# A minibinder for a Nocardia TY-Chap protein

The target is a TY-Chap N-terminal domain-containing protein from Nocardia, and the sequence used may be a single domain of it.

Target sequence: MTDWGQFAEGLAEQLALLPSGAIVKIVAPGRFAQFAQDDDSLVAHLIGDEHLAPADRPVAERRRRIVDAGWRLPDVDHAGNWWIELPWPVMSNIYRQLAAMVVTGLRDGLGVRGPADLVYEAWNGKAGNAPMDLPLLGLPRGGVS

Its site is a face of beta strands carrying Ile23, Lys25, Gln34, Phe35, Ala36, Val43, His45, Glu121 and Trp123. Beside this face lie a helical segment with Glu50 and His51 and a loop running from Val76 to Asn81.

The starting design is a helical minibinder of 66 residues: SLEERIREAEEYLERLEAAIRAAGGLSEARIRRIFSNVAFQFASPDAEYNALLSRITDAVEERVLA

Each mutant is built on the working design, meaning the best one so far, and compared with it. All structures and outcomes come from computational prediction and assessment of the interface, not from measurement.

## The binder's first helix and the region around its loop

Changing binder tyrosine 12 to arginine, in the first helix, is predicted to impair binding severely. The tyrosine rests against the target's Glu50, His51 and Ala79, whereas the mutant cannot be placed reliably on the target. Arginine might seem a natural partner for that glutamate, but a flat ring probably fits here better than a flexible, charged chain. Tyrosine stays.

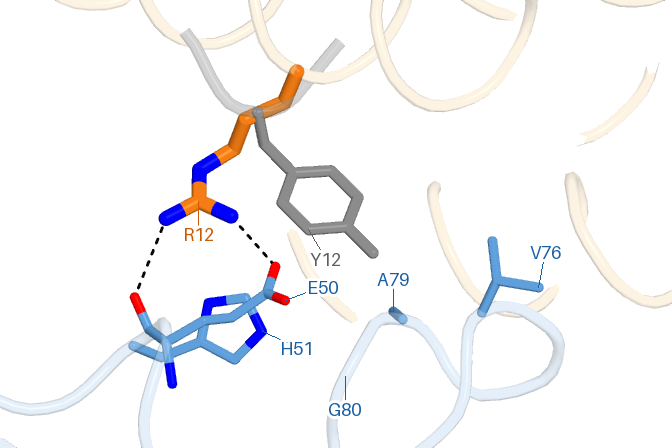
Binder tyrosine 12 (gray, the old side chain) to arginine (orange, the new one), with target Glu50, His51, Val76, Ala79 and Gly80 in blue. Throughout, dashed lines are the polar contacts of just the one model drawn; the text follows the consensus of the predictions, so the two can differ.

In the binder's loop, alanine 43 to isoleucine underperforms by a wide margin in silico. Both side chains lie against target Trp123, but in the mutant, binder Pro45 loses contact with target Glu121. The branched side chain finds no new partner and may push the loop out of position, so alanine is kept.

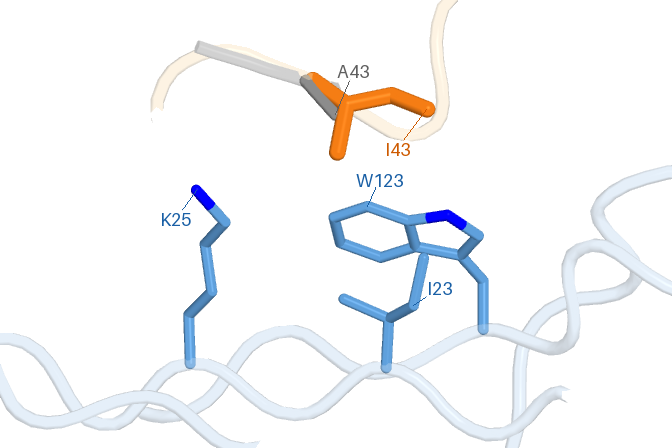
Binder alanine 43 to isoleucine, with target Ile23, Lys25 and Trp123.

With binder proline 45 to serine, in the same loop, predicted affinity falls sharply. Proline sits against target Glu121 and Trp123, and serine leaves no dependable model of the complex. The ring offers both a nonpolar surface and a constrained backbone, either of which could matter. Proline remains.

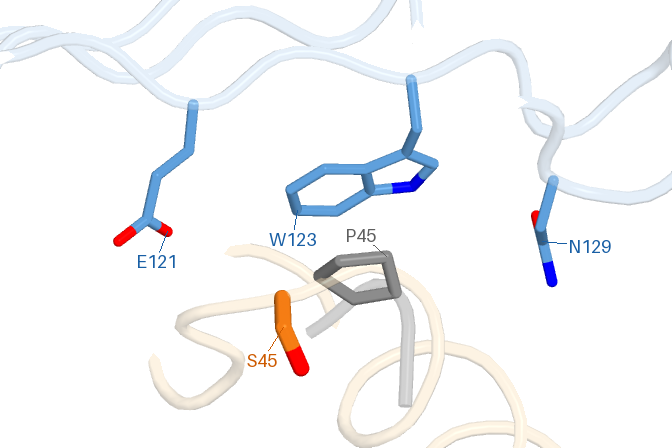
Binder proline 45 to serine, with target Glu121, Trp123 and Asn129.

Binder phenylalanine 42 to glutamate, at the end of the second helix, is computed to be highly unfavorable and is dropped. Phenylalanine only grazes target Lys25 and His51, yet the mutant's binding position becomes uncertain. Such light contact does not explain so large an effect, and the ring may instead support the binder's own structure.

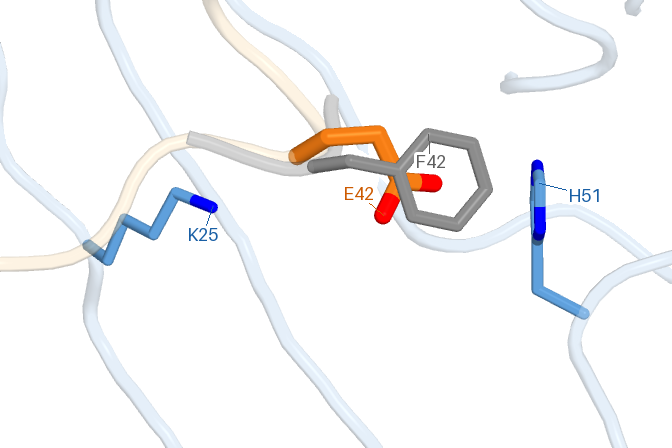
Binder phenylalanine 42 to glutamate, with target Lys25 and His51.

## The binder's second helix and the adjoining loop

Mutating binder valine 38 to alanine, within the second helix, is predicted to diminish binding. Neither residue touches the target consistently. Elsewhere, the backbone of binder Ala43 gains a hydrogen bond to target Lys25, while binder Arg15 loses its salt bridge to target Glu50. The effect looks indirect, perhaps arising from how the binder's helices fit together. Valine is retained.

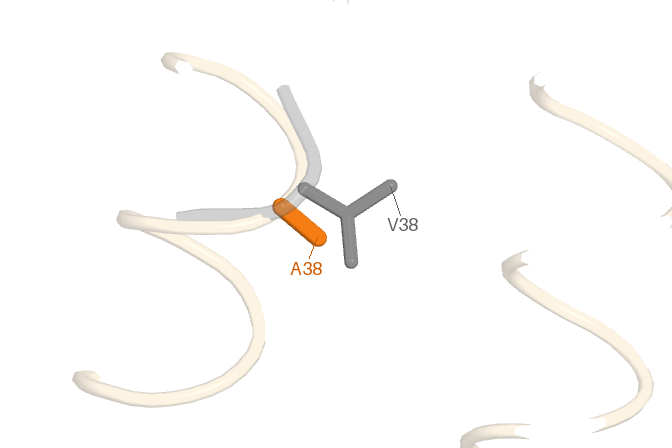
Binder valine 38 to alanine, with no target residue near enough to draw.

One turn earlier, binder isoleucine 34 to asparagine is predicted to impair binding greatly. Isoleucine leans on target Val76 and Asp77, while asparagine keeps the valine contact and hydrogen bonds to the aspartate. Binder Leu2 reaches target Val144 and binder Arg5 pairs with target Glu121, but binder Asn37 and Pro45 part from target His78 and Glu121, respectively. The new polar bonds apparently cannot make up for the lost packing, and the mutation is discarded.

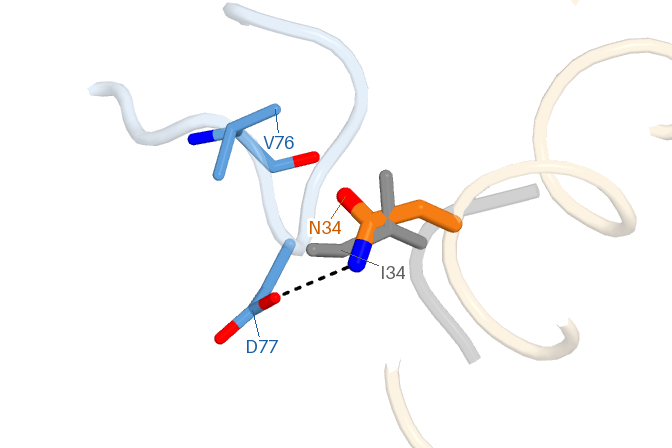
Binder isoleucine 34 to asparagine, with target Val76 and Asp77.

The mutant carrying binder phenylalanine 42 to histidine underperforms badly in silico. The faint contacts with target Lys25 and His51 give way to a complex that cannot be modelled with confidence. Since a polar ring fares poorly, as glutamate does, the position probably needs hydrophobic bulk. Phenylalanine stays.

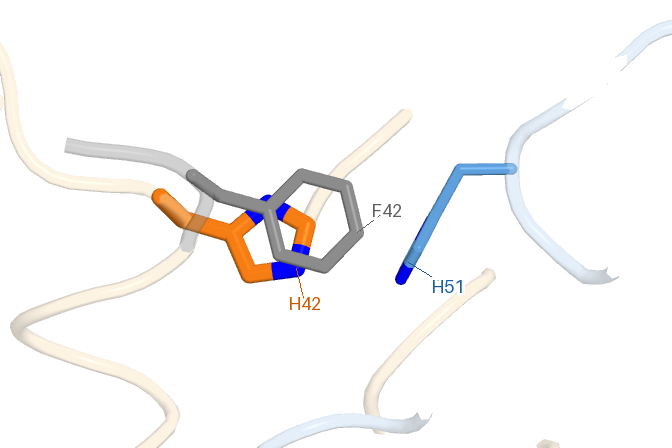
Binder phenylalanine 42 to histidine, beside target His51.

Binder phenylalanine 40 to isoleucine, also in the second helix, is computed to be unfavorable. Phenylalanine spreads across target Ile23, Gln34, Phe35, Ala36, Val43 and His45. Isoleucine preserves the backbone hydrogen bond to target Lys25 but covers only Gln34 and Ala36 of that patch. Binder Asn37 and Ala43 gain contacts, while binder Arg15 loses its salt bridge. Thinner coverage of the strands is a plausible cause, and the mutation is not kept.

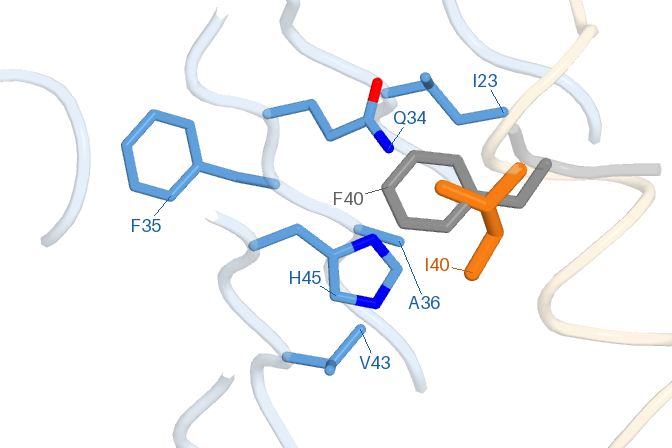
Binder phenylalanine 40 to isoleucine, with target Ile23, Gln34, Phe35, Ala36, Val43 and His45.

For binder serine 44 to leucine, in the loop, predicted affinity falls steeply. Serine brushes target Trp123 and Asn129, and leucine brushes only the latter. The wider interface shifts: binder Tyr12 gains hydrogen bonds, and binder Leu16 replaces Ile34 against target Val76. Binder Arg15 loses its salt bridge, and binder Phe40 its backbone bond to target Lys25. A small polar residue may help this loop sit properly, and serine remains.

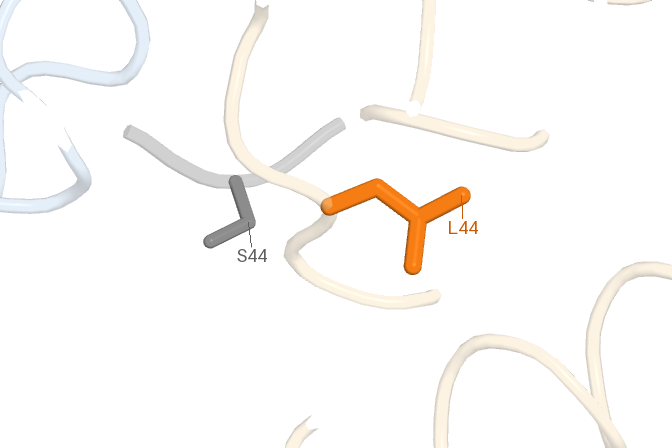
Binder serine 44 to leucine, with the old binder overlaid on the new pose and no target residue close enough to show.

Changing binder phenylalanine 40 to leucine is predicted to improve binding. Leucine gives up target Ile23 and Val43 but holds Gln34, Phe35, Ala36, His45 and the backbone bond to Lys25. Binder Tyr12 now hydrogen bonds to target Glu50, and binder Arg30 and Asn37 settle against target Asp77 and His45, respectively. The binder's Arg15 salt bridge goes, as do its Tyr12 contact with target Ala79 and its Ile34 contact with target Val76. Leucine branches farther from the backbone than isoleucine, which may let it cover the patch with less bulk than phenylalanine. This mutant becomes the working design.

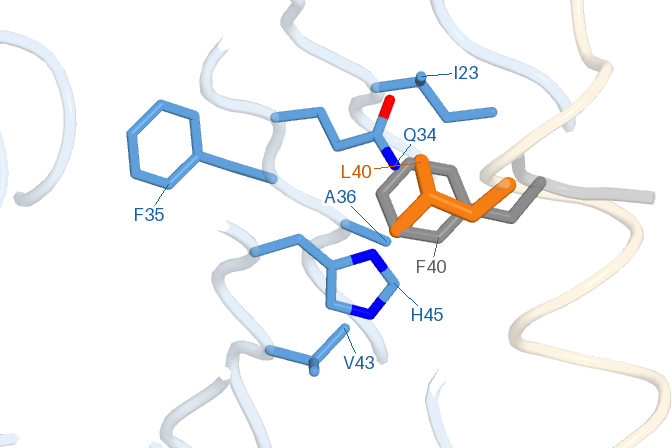
Binder phenylalanine 40 to leucine, with target Ile23, Gln34, Phe35, Ala36, Val43 and His45.

## The target's Asp77 loop and strand face

Binder arginine 30 to asparagine, early in the second helix, is predicted to diminish binding markedly. Arginine lies along target Asp77 and forms a salt bridge with it, while the shorter, neutral asparagine hardly reaches it. Binder Tyr12 regains target Ala79, which seems poor compensation for the charge pair. Arginine is kept.

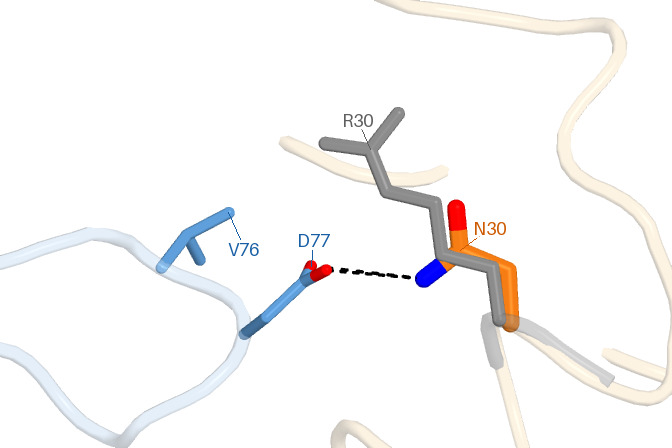
Binder arginine 30 to asparagine, with target Val76 and Asp77.

The mutation of binder leucine 40 to threonine is computed to be strongly unfavorable. Threonine merely skims target Ile23, giving up leucine's packing on the strands and its backbone bond to target Lys25. The binder's first helix gains contacts, but its Asn37 loses a hydrogen bond to target His45. Threonine is probably too small and polar to anchor this patch, so leucine stays.

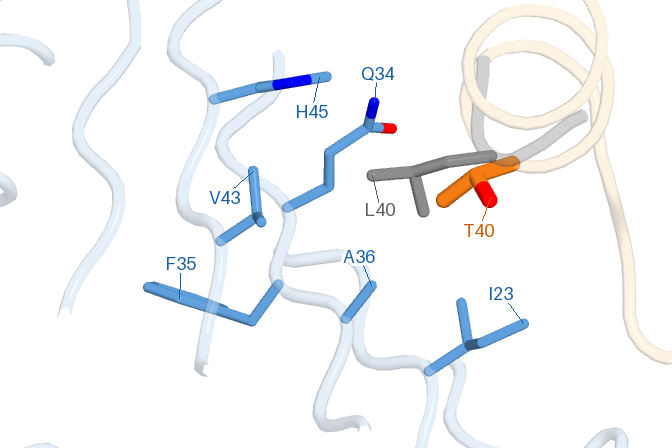
Binder leucine 40 to threonine, with target Ile23, Gln34, Phe35, Ala36, Val43 and His45.

Back in the loop, binder proline 45 to aspartate underperforms heavily in silico and is set aside. Proline rests on target Trp123 in the working design, and the mutant has no trustworthy bound position. Repulsion from target Glu121 could contribute, but neutral serine also fares badly, so losing the proline ring is the simpler explanation.

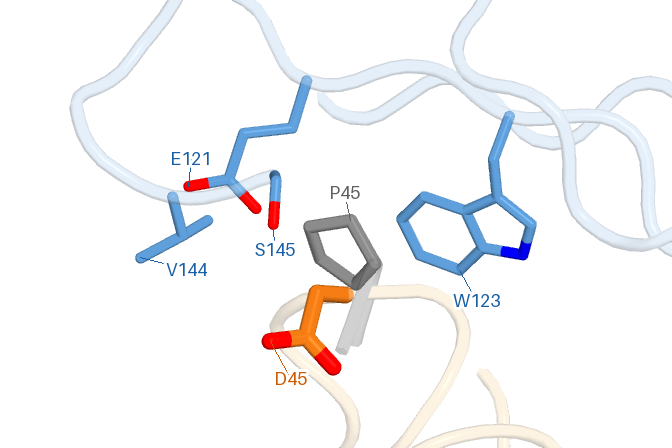
Binder proline 45 to aspartate, with target Glu121, Trp123, Val144 and Ser145.

With binder valine 38 to leucine, predicted affinity falls. Either side chain only just meets target Ala79. Binder Arg5 is no longer close to the like charge of target Lys25, which should if anything help, so the contacts do not explain the result. Valine stays, having fared better than both a smaller and a larger residue.

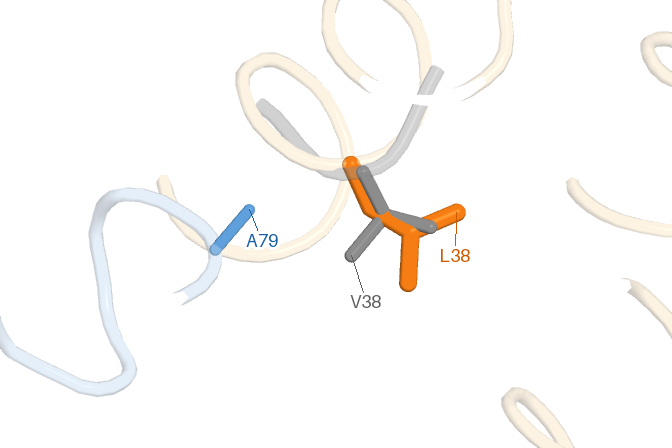
Binder valine 38 to leucine, beside target Ala79.

Trimming binder arginine 30 to alanine is predicted to impair binding severely. Alanine has neither the charge nor the length that arginine brings to target Asp77, and no reliable complex emerges. Together with the asparagine result, this suggests that the salt bridge helps position the second helix. Arginine remains.

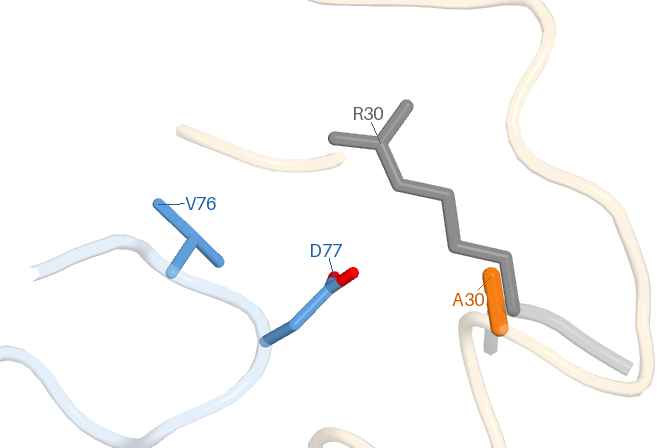
Binder arginine 30 to alanine, with target Val76 and Asp77.

Binder arginine 33 to proline, a turn farther along, is computed to be unfavorable. Arginine lightly touches target Asp77, His78 and Glu85, and proline only Asp77. Binder Tyr12 gains packing, but binder Asn37 and Leu40 lose theirs on target Asp77 and Phe35, respectively. Proline cannot donate a helical backbone hydrogen bond and may distort the helix carrying those residues. The mutation is dropped.

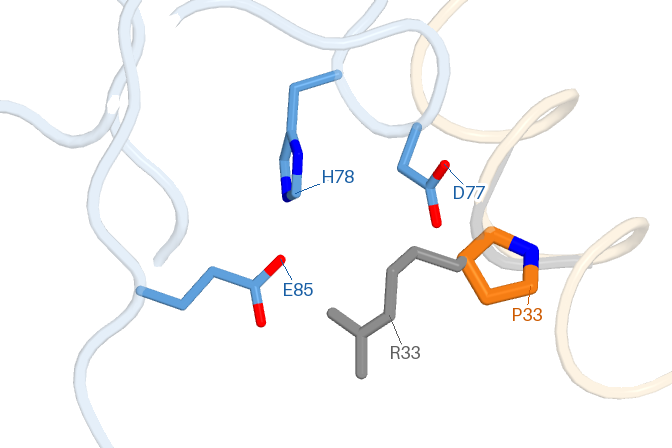
Binder arginine 33 to proline, with target Asp77, His78 and Glu85.

Changing binder arginine 30 to tyrosine is predicted to diminish binding greatly. A hydrogen bond to target Asp77 replaces the salt bridge and packing, while binder Tyr12 trades its bond to target Glu50 for contacts with target Val76 and Ala79. All the replacements tried at position 30 are neutral, which suggests that reaching the aspartate without a positive charge is insufficient. Arginine is retained.

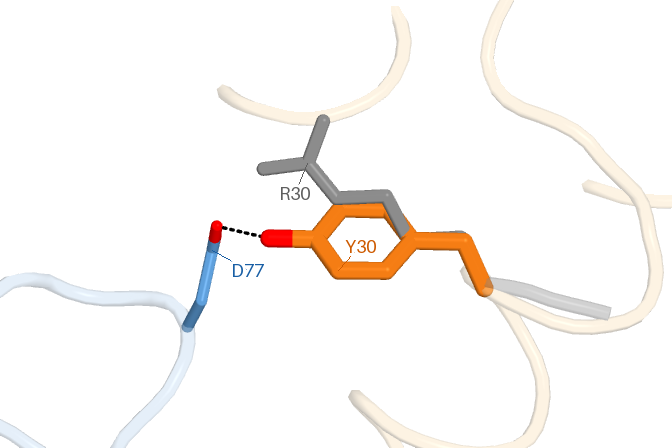
Binder arginine 30 to tyrosine beside target Asp77, with the old binder overlaid on the new pose.

Binder leucine 40 to glutamate underperforms by a large margin in silico. Glutamate rests on target Ile23 but abandons leucine's strand contacts and the backbone bond to target Lys25. As with threonine, the binder's first helix gains contacts while its Tyr12 and Asn37 lose hydrogen bonds. Burying a carboxylate on this patch is probably costly, and leucine stays.

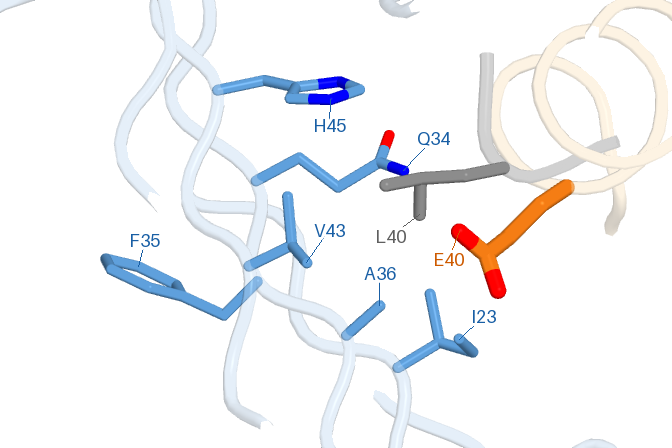
Binder leucine 40 to glutamate, with target Ile23, Gln34, Phe35, Ala36, Val43 and His45.

With binder isoleucine 34 to methionine, predicted affinity rises. Both residues lie against target Asp77, so the gains appear elsewhere: binder Leu40 reaches target Ile23, and binder Asn50, in the third helix, meets target Trp123 and Asn129. Unlike asparagine, methionine keeps position 34 nonpolar, and its flexible chain may let the whole binder sit more closely. The mutation is carried forward.

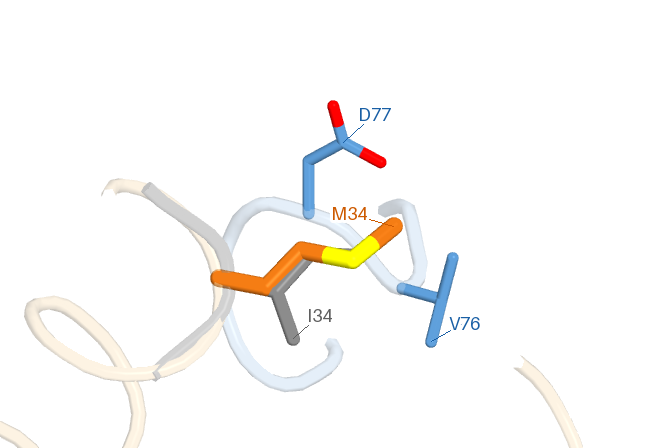
Binder isoleucine 34 to methionine, with target Val76 and Asp77.

## The whole interface

The best design overall combines phenylalanine 40 to leucine with isoleucine 34 to methionine. It outperforms the starting design in silico, and its interface is predicted with confidence.

Final sequence: SLEERIREAEEYLERLEAAIRAAGGLSEARIRRMFSNVALQFASPDAEYNALLSRITDAVEERVLA

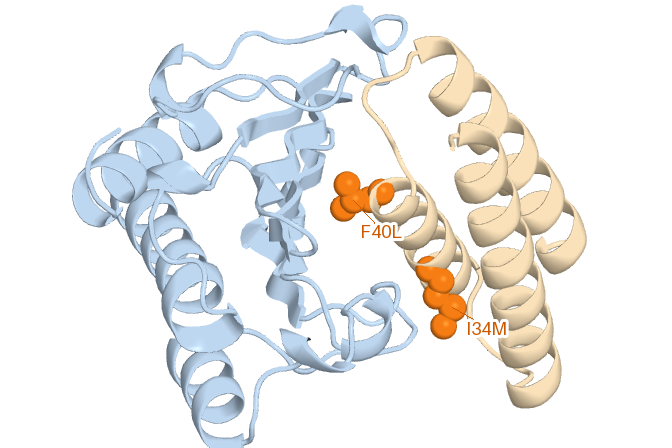
The final complex, with the target pale blue, the binder pale orange and the binder's changed side chains, Met34 and Leu40, as orange spheres.

## What this target wants from a binder

The predictions favor a helix that joins the target's strand face to its Asp77 loop. At binder position 40, leucine suits the strands best, ahead of phenylalanine, while isoleucine and especially threonine and glutamate are disfavored. Facing target Asp77, the preferred binder residues are a positively charged arginine at 30 and a flexible, nonpolar methionine at 34. Binder Asn37 hydrogen bonds to target His45 and the Asp77 backbone, and binder Gln41 to target Lys25, Gln34 and Asn81, although no mutant tests either position.

Around that helix, the models favor binder Tyr12 beside target Glu50 and Ala79, and a compact binder loop of Ala43, Ser44 and Pro45 beside target Trp123. They also favor keeping the binder's hydrophobic Val38 and Phe42, although these scarcely meet the target. The changes to avoid, on these predictions, are added bulk at binder positions 43 and 44, loss of the proline at 45, proline within the second helix, a neutral residue at 30, and polar side chains at 34, 40 or 42.